The target is a pyrimidine/purine nucleoside phosphorylase from Yersiniaceae, possibly just one domain of it. The site is largely made of strands, with a hydrophobic patch flanked by charged side chains and the C-terminal tail. The binder is a nanobody, and both chains are numbered sequentially rather than by an antibody scheme.

Target: MLKVNEYFAGKVKSIGFDSSSIGLTSVGVMEEGEYTFSSAQPEEMTVITGALKVLLPGAPDWQVFMPSEKFFVPGHSEFNLLYAVI

Starting nanobody: QVQLQESGGGSVQAGGSLTLSCAASGYTFKLDVMGWFRQAPGKENEGVAAINTNTDRTTYADSVKGRFTISRDNAKDTVYLRMNSLKPEDTAIYYCASVRLDDSKRELYYYWGQGTQVTVSS

The predicted pose of the binder on its target:
Amino acid sequence: MLKVNEYFAGKVKSIGFDSSSIGLTSVGVMEEGEYTFSSAQPEEMTVITGALKVLLPGAPDWQVFMPSEKFFVPGHSEFNLLYAVI
Amino acid sequence: QVQLQESGGGSVQAGGSLTLSCAASGYTFKLDVMGWFRQAPGKENEGVAAINTNTDRTTYADSVKGRFTISRDNAKDTVYLRMNSLKPEDTAIYYCASVRLDDSKRELYYYWGQGTQVTVSS
């Protein structure tokens, strides 16, 4: 069953679904800009387009991720990010 | 003031090769991603290739994978686009572009070059 979510006054939208191979997952789109995301559960995030600069919980510095790269977010956390359309 | 200066454009027959260069100057901060866009007559800008300036990880448009290679000079703020097996549909103005993801101000800055013409004839 597809679940549609909107965040940040429509600047971020996602479609959640259950994958037989990986469980609950989602595909999201967002406008370029800056955001502070929160996550209740641990998540693996994969960049599909653009460039994402992220300050992960406990990380010493910001990291830039390009398409096909991924990173992990711990549960019960907040993290800051910048997203650029490249 | 950031300046991006392209060079290496020109005319070549189909199947030929060209290498574009982009020299970046006029800044004291890090450009996080550098890359190339192109615009053919009557078409929208298309992203061609990009490189992460910290890790040197690269990404390419599907239309150029296997034919084009983006690289960076470690000693200089210069990015290259080596274009092999050129086709007439690669004819376009090629723009060097960069983005600064400023984590201090939480702002994004885009910089563009003037463009260099690449013409591929049959």

All structures and outcomes here are computed, and none has been confirmed by experiment.

The first design carries p.Glu107Asn and p.Tyr110Phe, and predicted binding suffers badly. Both lie in CDR3, where Glu107 only grazes target Leu82 but Tyr110 hydrogen-bonds to the target's Glu32 and Val85 backbone. No reliable pose emerges, and the missing hydroxyl is my main suspect.

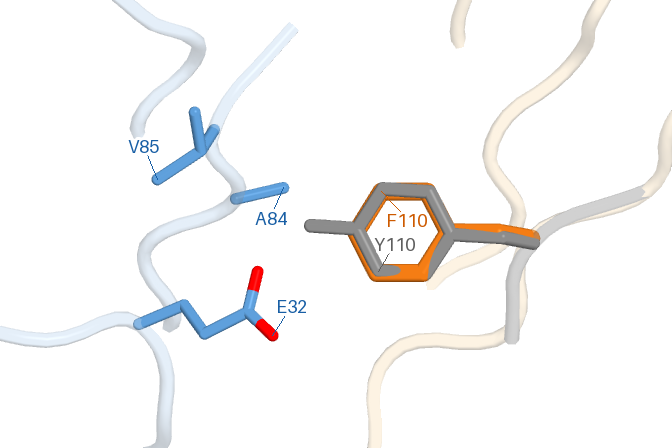
p.Tyr110Phe overlaid on the earlier pose near target Glu32, Ala84 and Val85, with the old side chain gray, the new one orange and target residues blue. Each close-up shows one of several predicted models, with close polar atoms joined by dashes; the text follows the consensus of the predictions, so the two can differ.

What p.Asn52Arg with p.Arg106Lys does to predicted binding is reduce it sharply. Asn52 in CDR2 hydrogen-bonds to the backbone of target Val64, while Arg106 in CDR3 forms a salt bridge with target Glu34. The variant cannot be placed with confidence. Lysine keeps the charge, but arginine may be too long for position 52.

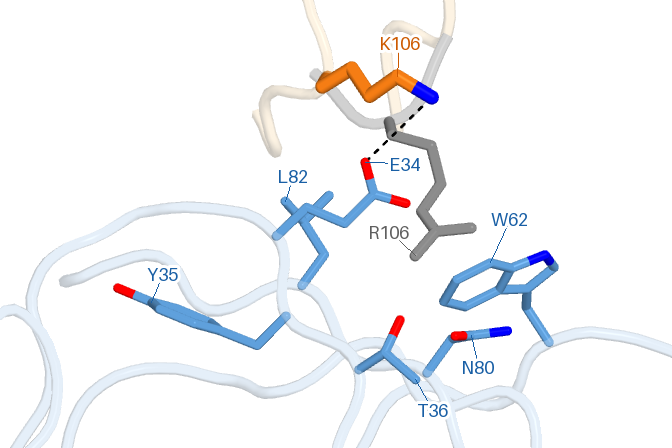
p.Arg106Lys with target Glu34, Tyr35, Thr36, Trp62, Asn80 and Leu82.

In the model, p.Val33Trp with p.Ala50Met appears to compromise binding severely. Val33 in CDR1 rests against target Met66, and Ala50 in CDR2 brushes the target's Met66 and Ile86. With no dependable complex to inspect, I can only infer that the larger side chains crowd this spot.

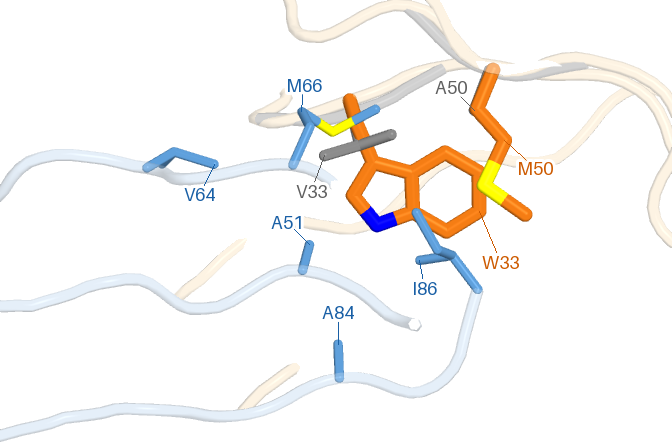
p.Val33Trp and p.Ala50Met overlaid on the earlier pose near target Ala51, Val64, Met66, Ala84 and Ile86.

Relative to the best design so far, still the starting one, p.Val33Leu with p.Asn52Pro seems to disfavor the modelled complex. Leu33 keeps target Met66 and also reaches target Ala51. Pro52, however, cannot donate the hydrogen bond to target Val64, and binder Asp32 loses that residue too, which may outweigh the new packing.

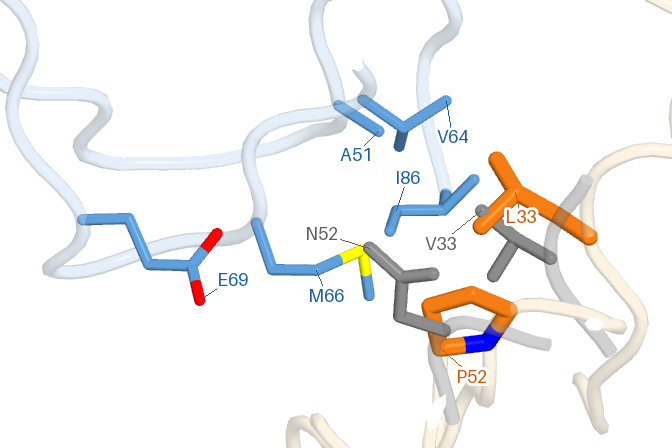
p.Val33Leu and p.Asn52Pro with target Ala51, Val64, Met66, Glu69 and Ile86.

Bearing p.Thr59Ser and p.Tyr110Leu, the nanobody is predicted to bind much less strongly. Thr59 in CDR2 lies against the target's Met66 and Pro67, and serine lacks its methyl group. Leucine offers target Glu32 no polar partner. Either could explain why the pose becomes uncertain.

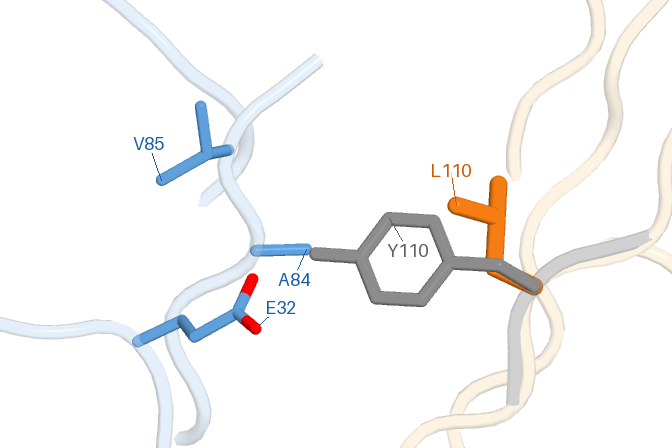
p.Tyr110Leu overlaid on the earlier pose near target Glu32, Ala84 and Val85.

Together, p.Val99Ala and p.Arg106Tyr probably impair binding greatly, by this prediction. Val99 in CDR3 only skims the target's Ala84 and Ile86, whereas Arg106 runs along its Glu34, Trp62, Asn80 and Leu82. No trustworthy pose results, perhaps because a rigid ring cannot follow that path.

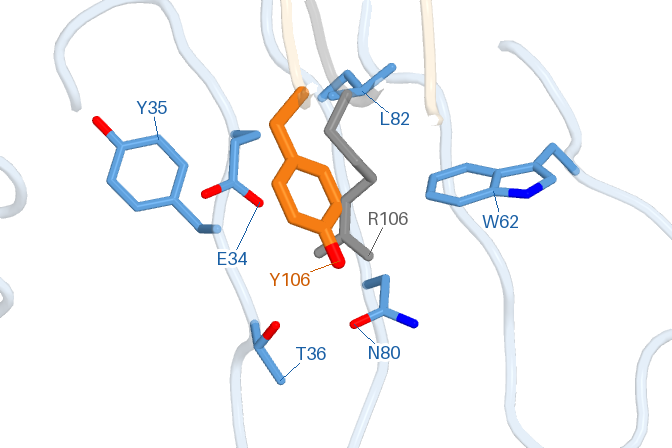
p.Arg106Tyr with target Glu34, Tyr35, Thr36, Trp62, Asn80 and Leu82.

On the matter of p.Arg106Gln with p.Leu108Ile, predicted binding is about the same, and neither is kept. Gln106 still touches target Glu34 but gives up the salt bridge and the other packing. Ile108 in CDR3 adds target Glu32 to the Gly33 and Ala84 that leucine touched, and binder Asp103 gains a hydrogen bond to target Trp62. The salt bridge thus looks dispensable, at least with this compensation.

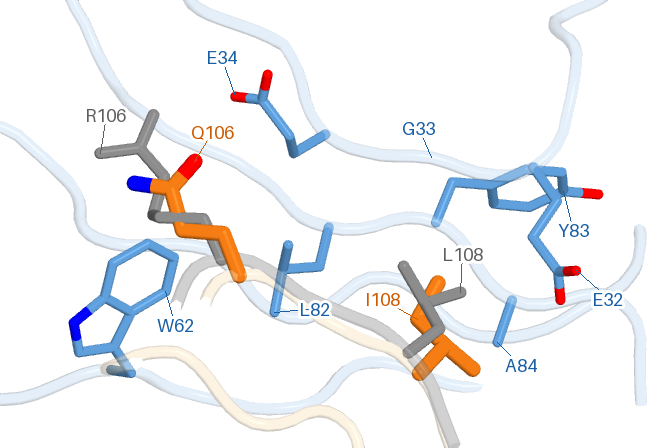
p.Arg106Gln and p.Leu108Ile with target Glu32, Gly33, Glu34, Trp62, Leu82, Tyr83 and Ala84.

What p.Lys105Pro with p.Leu108Pro does to computed binding is weaken it drastically. Lys105 has no lasting target contact, while Leu108 covers the target's Gly33 and Ala84. The model finds no convincing arrangement, plausibly because the prolines distort CDR3.

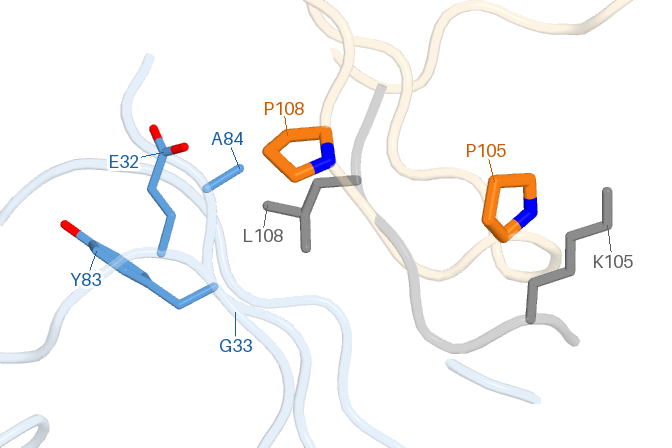
p.Leu108Pro and p.Lys105Pro with target Glu32, Gly33, Tyr83 and Ala84.

In the model, p.Asp103Thr with p.Leu108Val appears to boost binding. Thr103 in CDR3 stays against the target's Lys53 and Trp62 without aspartate's salt bridge, though binder Asp32 is also a partner for that lysine. Val108 trades target Gly33 for Glu32, and binder Tyr110 gains packing and a backbone hydrogen bond at target Ile86. The loop may simply settle better, and both replacements are carried forward.

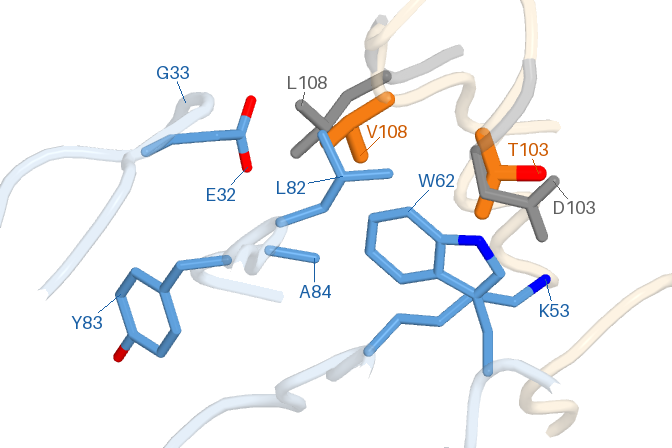
p.Asp103Thr and p.Leu108Val with target Glu32, Gly33, Lys53, Trp62, Leu82, Tyr83 and Ala84.

Relative to this new best design, p.Leu101Thr with p.Thr103Val seems strongly to disfavor the modelled complex. Leu101 in CDR3 sits against the target's Lys53, Leu82 and Ala84. No credible pose remains. Threonine may underfill that patch, and valine at 103 removes a polar group beside the lysine.

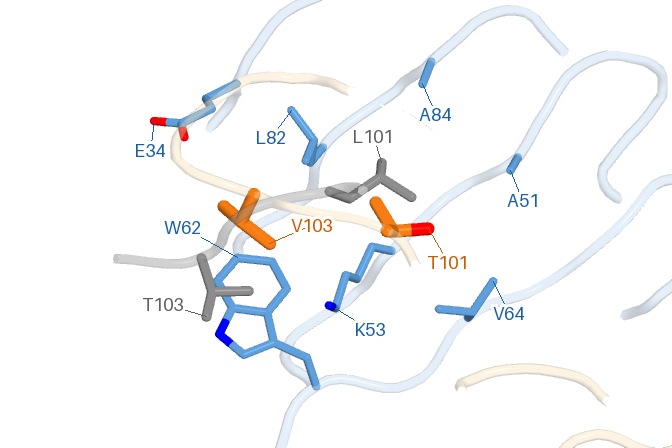
p.Leu101Thr and p.Thr103Val with target Glu34, Ala51, Lys53, Trp62, Val64, Leu82 and Ala84.

Bearing p.Val33Ile and p.Tyr110Asn, the nanobody is expected to bind far less strongly. Ile33 adds target Val64 to Met66, but Asn110 merely grazes target Val85, losing all of tyrosine's hydrogen bonds. Framework Phe37 also leaves target Ile86. Asparagine is polar but probably too short.

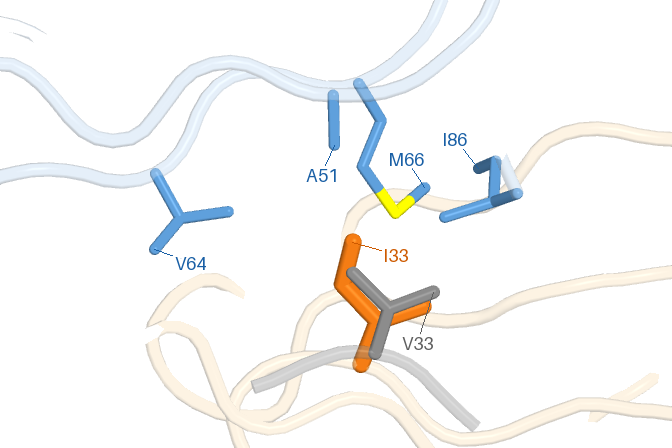
p.Val33Ile with target Ala51, Val64, Met66 and Ile86.

Together, p.Val33Thr and p.Leu101Phe probably improve binding, as modelled. Thr33 makes lighter contact with target Met66 than valine did. Phe101 loses leucine's backbone hydrogen bond to target Lys53 but extends its packing to the target's Ala51 and Tyr83. Binder Phe37 and Ala50 close on the target's tail, while Val108 loses contacts. I suspect the ring fills the patch better, though the replacements are not separated; both are kept.

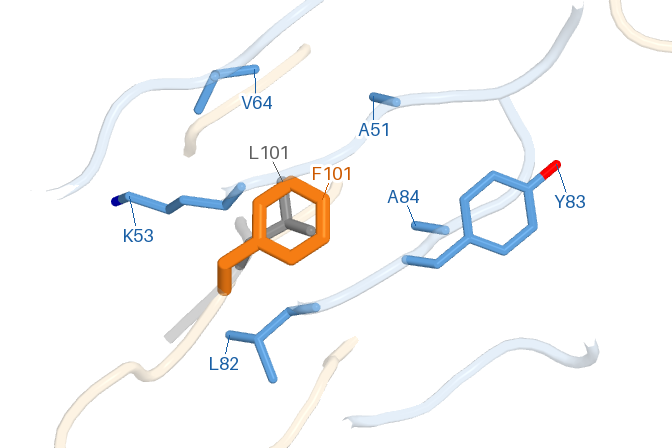
p.Leu101Phe with target Ala51, Lys53, Val64, Leu82, Tyr83 and Ala84.

On the matter of p.Asp32Ile with p.Thr59Ser, predicted binding suffers heavily against the best design so far, and no firm pose is found. Isoleucine cannot replace the salt bridge from Asp32 in CDR1 to target Lys53, which has already lost Asp103. Serine again trims the side chain beside target Pro67, so the blame is uncertain.

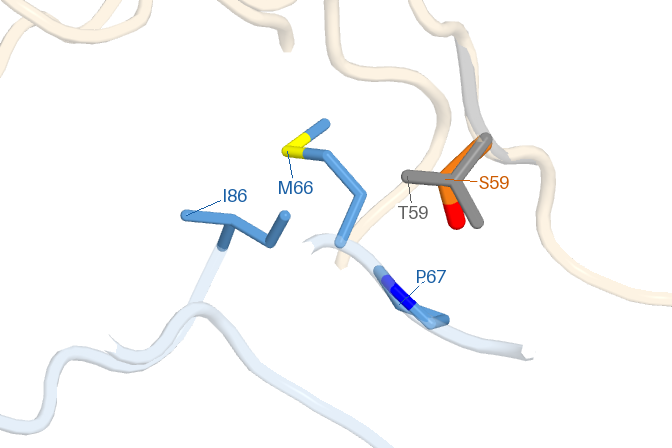
p.Thr59Ser overlaid on the earlier pose near target Met66, Pro67 and Ile86.

What p.Thr33Trp with p.Val108Ser does to predicted binding is reduce it steeply. Thr33 lies lightly against the target's Ala51, Met66 and Ile86, and Val108 now rests on target Gly33. As with the earlier tryptophan here, the placement is unreliable, suggesting too little room, though serine also sacrifices nonpolar surface.

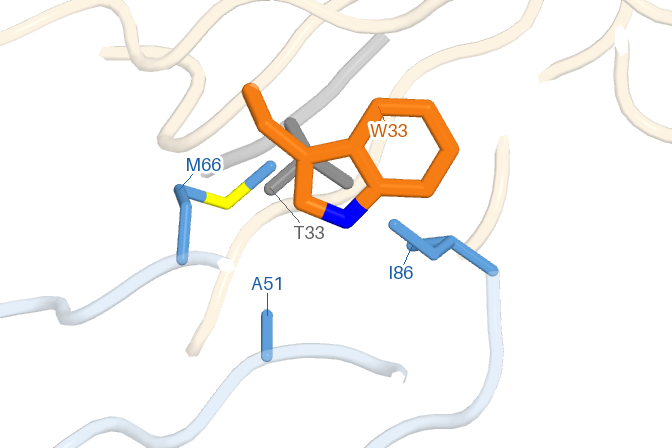
p.Thr33Trp with target Ala51, Met66 and Ile86.

In the model, p.Asp102Ser with p.Glu107Arg appears to compromise binding. Both CDR3 positions only brush target Leu82, before and after, so their own contacts do not explain it. Elsewhere, binder Phe37 loses target Val85, and Arg106 loses a hydrogen bond to the backbone of target Tyr35.

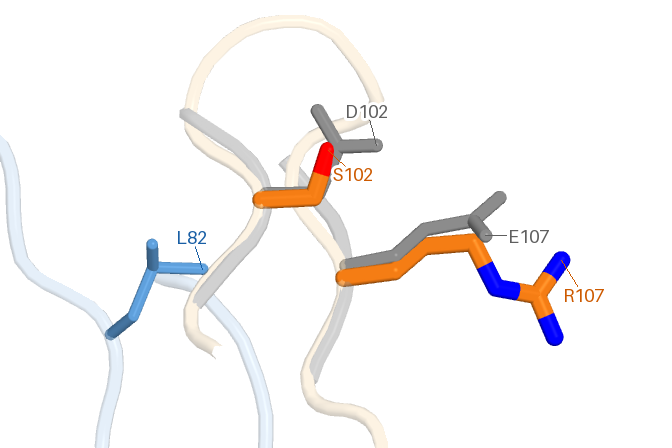
p.Asp102Ser and p.Glu107Arg with target Leu82.

Relative to the best design so far, p.Phe101Trp with p.Val108Ile seems greatly to disfavor the predicted complex, which has no well-defined pose. Isoleucine at 108, beside target Gly33, was tolerated in an earlier pairing. That points tentatively to tryptophan overfilling the patch around target Leu82 and Ala84.

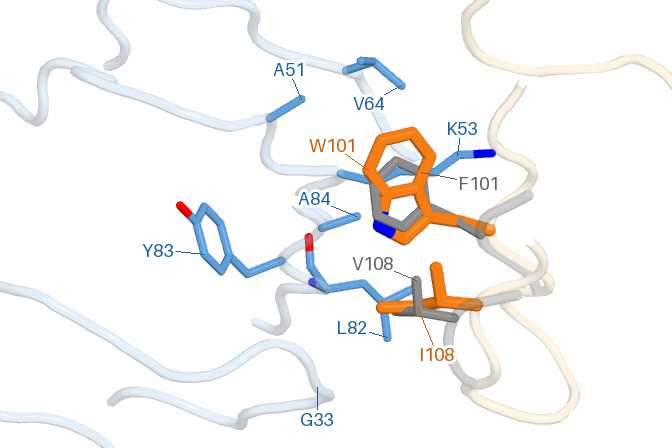
p.Phe101Trp and p.Val108Ile with target Gly33, Ala51, Lys53, Val64, Leu82, Tyr83 and Ala84.

Bearing p.Lys30Arg and p.Tyr110Arg, the nanobody is predicted to bind more strongly. Position 30 in CDR1 has no persistent contact either way. Arg110 gives up tyrosine's packing but keeps the hydrogen bond to the backbone of target Val85 and forms a salt bridge with target Glu32. Binder Arg106 also gains packing against target Trp62. The new charge pair is the likelier cause, and both replacements stay.

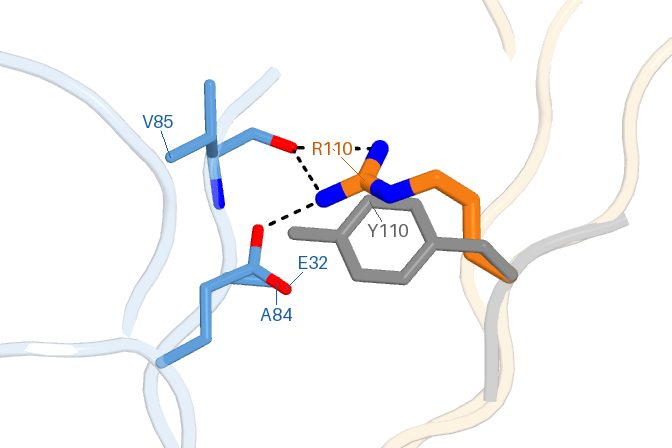
p.Tyr110Arg with target Glu32, Ala84 and Val85.

This is the best design overall, with a confidently modelled interface and far better predicted binding than the start. It carries p.Lys30Arg, p.Val33Thr, p.Leu101Phe, p.Asp103Thr, p.Leu108Val and p.Tyr110Arg.

Final nanobody: QVQLQESGGGSVQAGGSLTLSCAASGYTFRLDTMGWFRQAPGKENEGVAAINTNTDRTTYADSVKGRFTISRDNAKDTVYLRMNSLKPEDTAIYYCASVRFDTSKREVYRYWGQGTQVTVSS

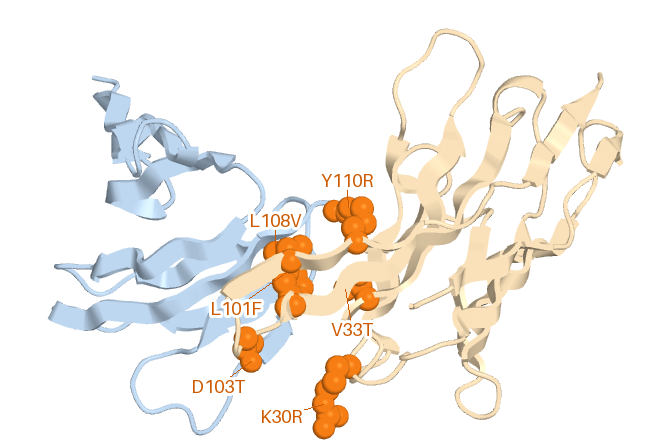
The whole final complex, target pale blue and binder pale orange, with side chains that differ from the start as orange spheres.

Since every replacement came with a partner, the preferences at single positions are inferences. The predictions favor phenylalanine at binder position 101, spanning the target's Ala51, Lys53, Leu82, Tyr83 and Ala84. At 110 they favor a long hydrogen-bond donor, preferably arginine, that reaches both target Glu32 and the Val85 backbone. Target Lys53 is well served by binder Asp32 and Thr103, and target Glu34 by Arg106, although glutamine may be tolerated there. Compact side chains suit binder positions 33 and 108, while Phe37, Ala50, Asn52, Arg57 and Thr59 cover the target's Met66 region and tail. The predictions argue against bulk at 33, tryptophan or threonine at 101, prolines at 52, 105 and 108, and short or nonpolar side chains at 110.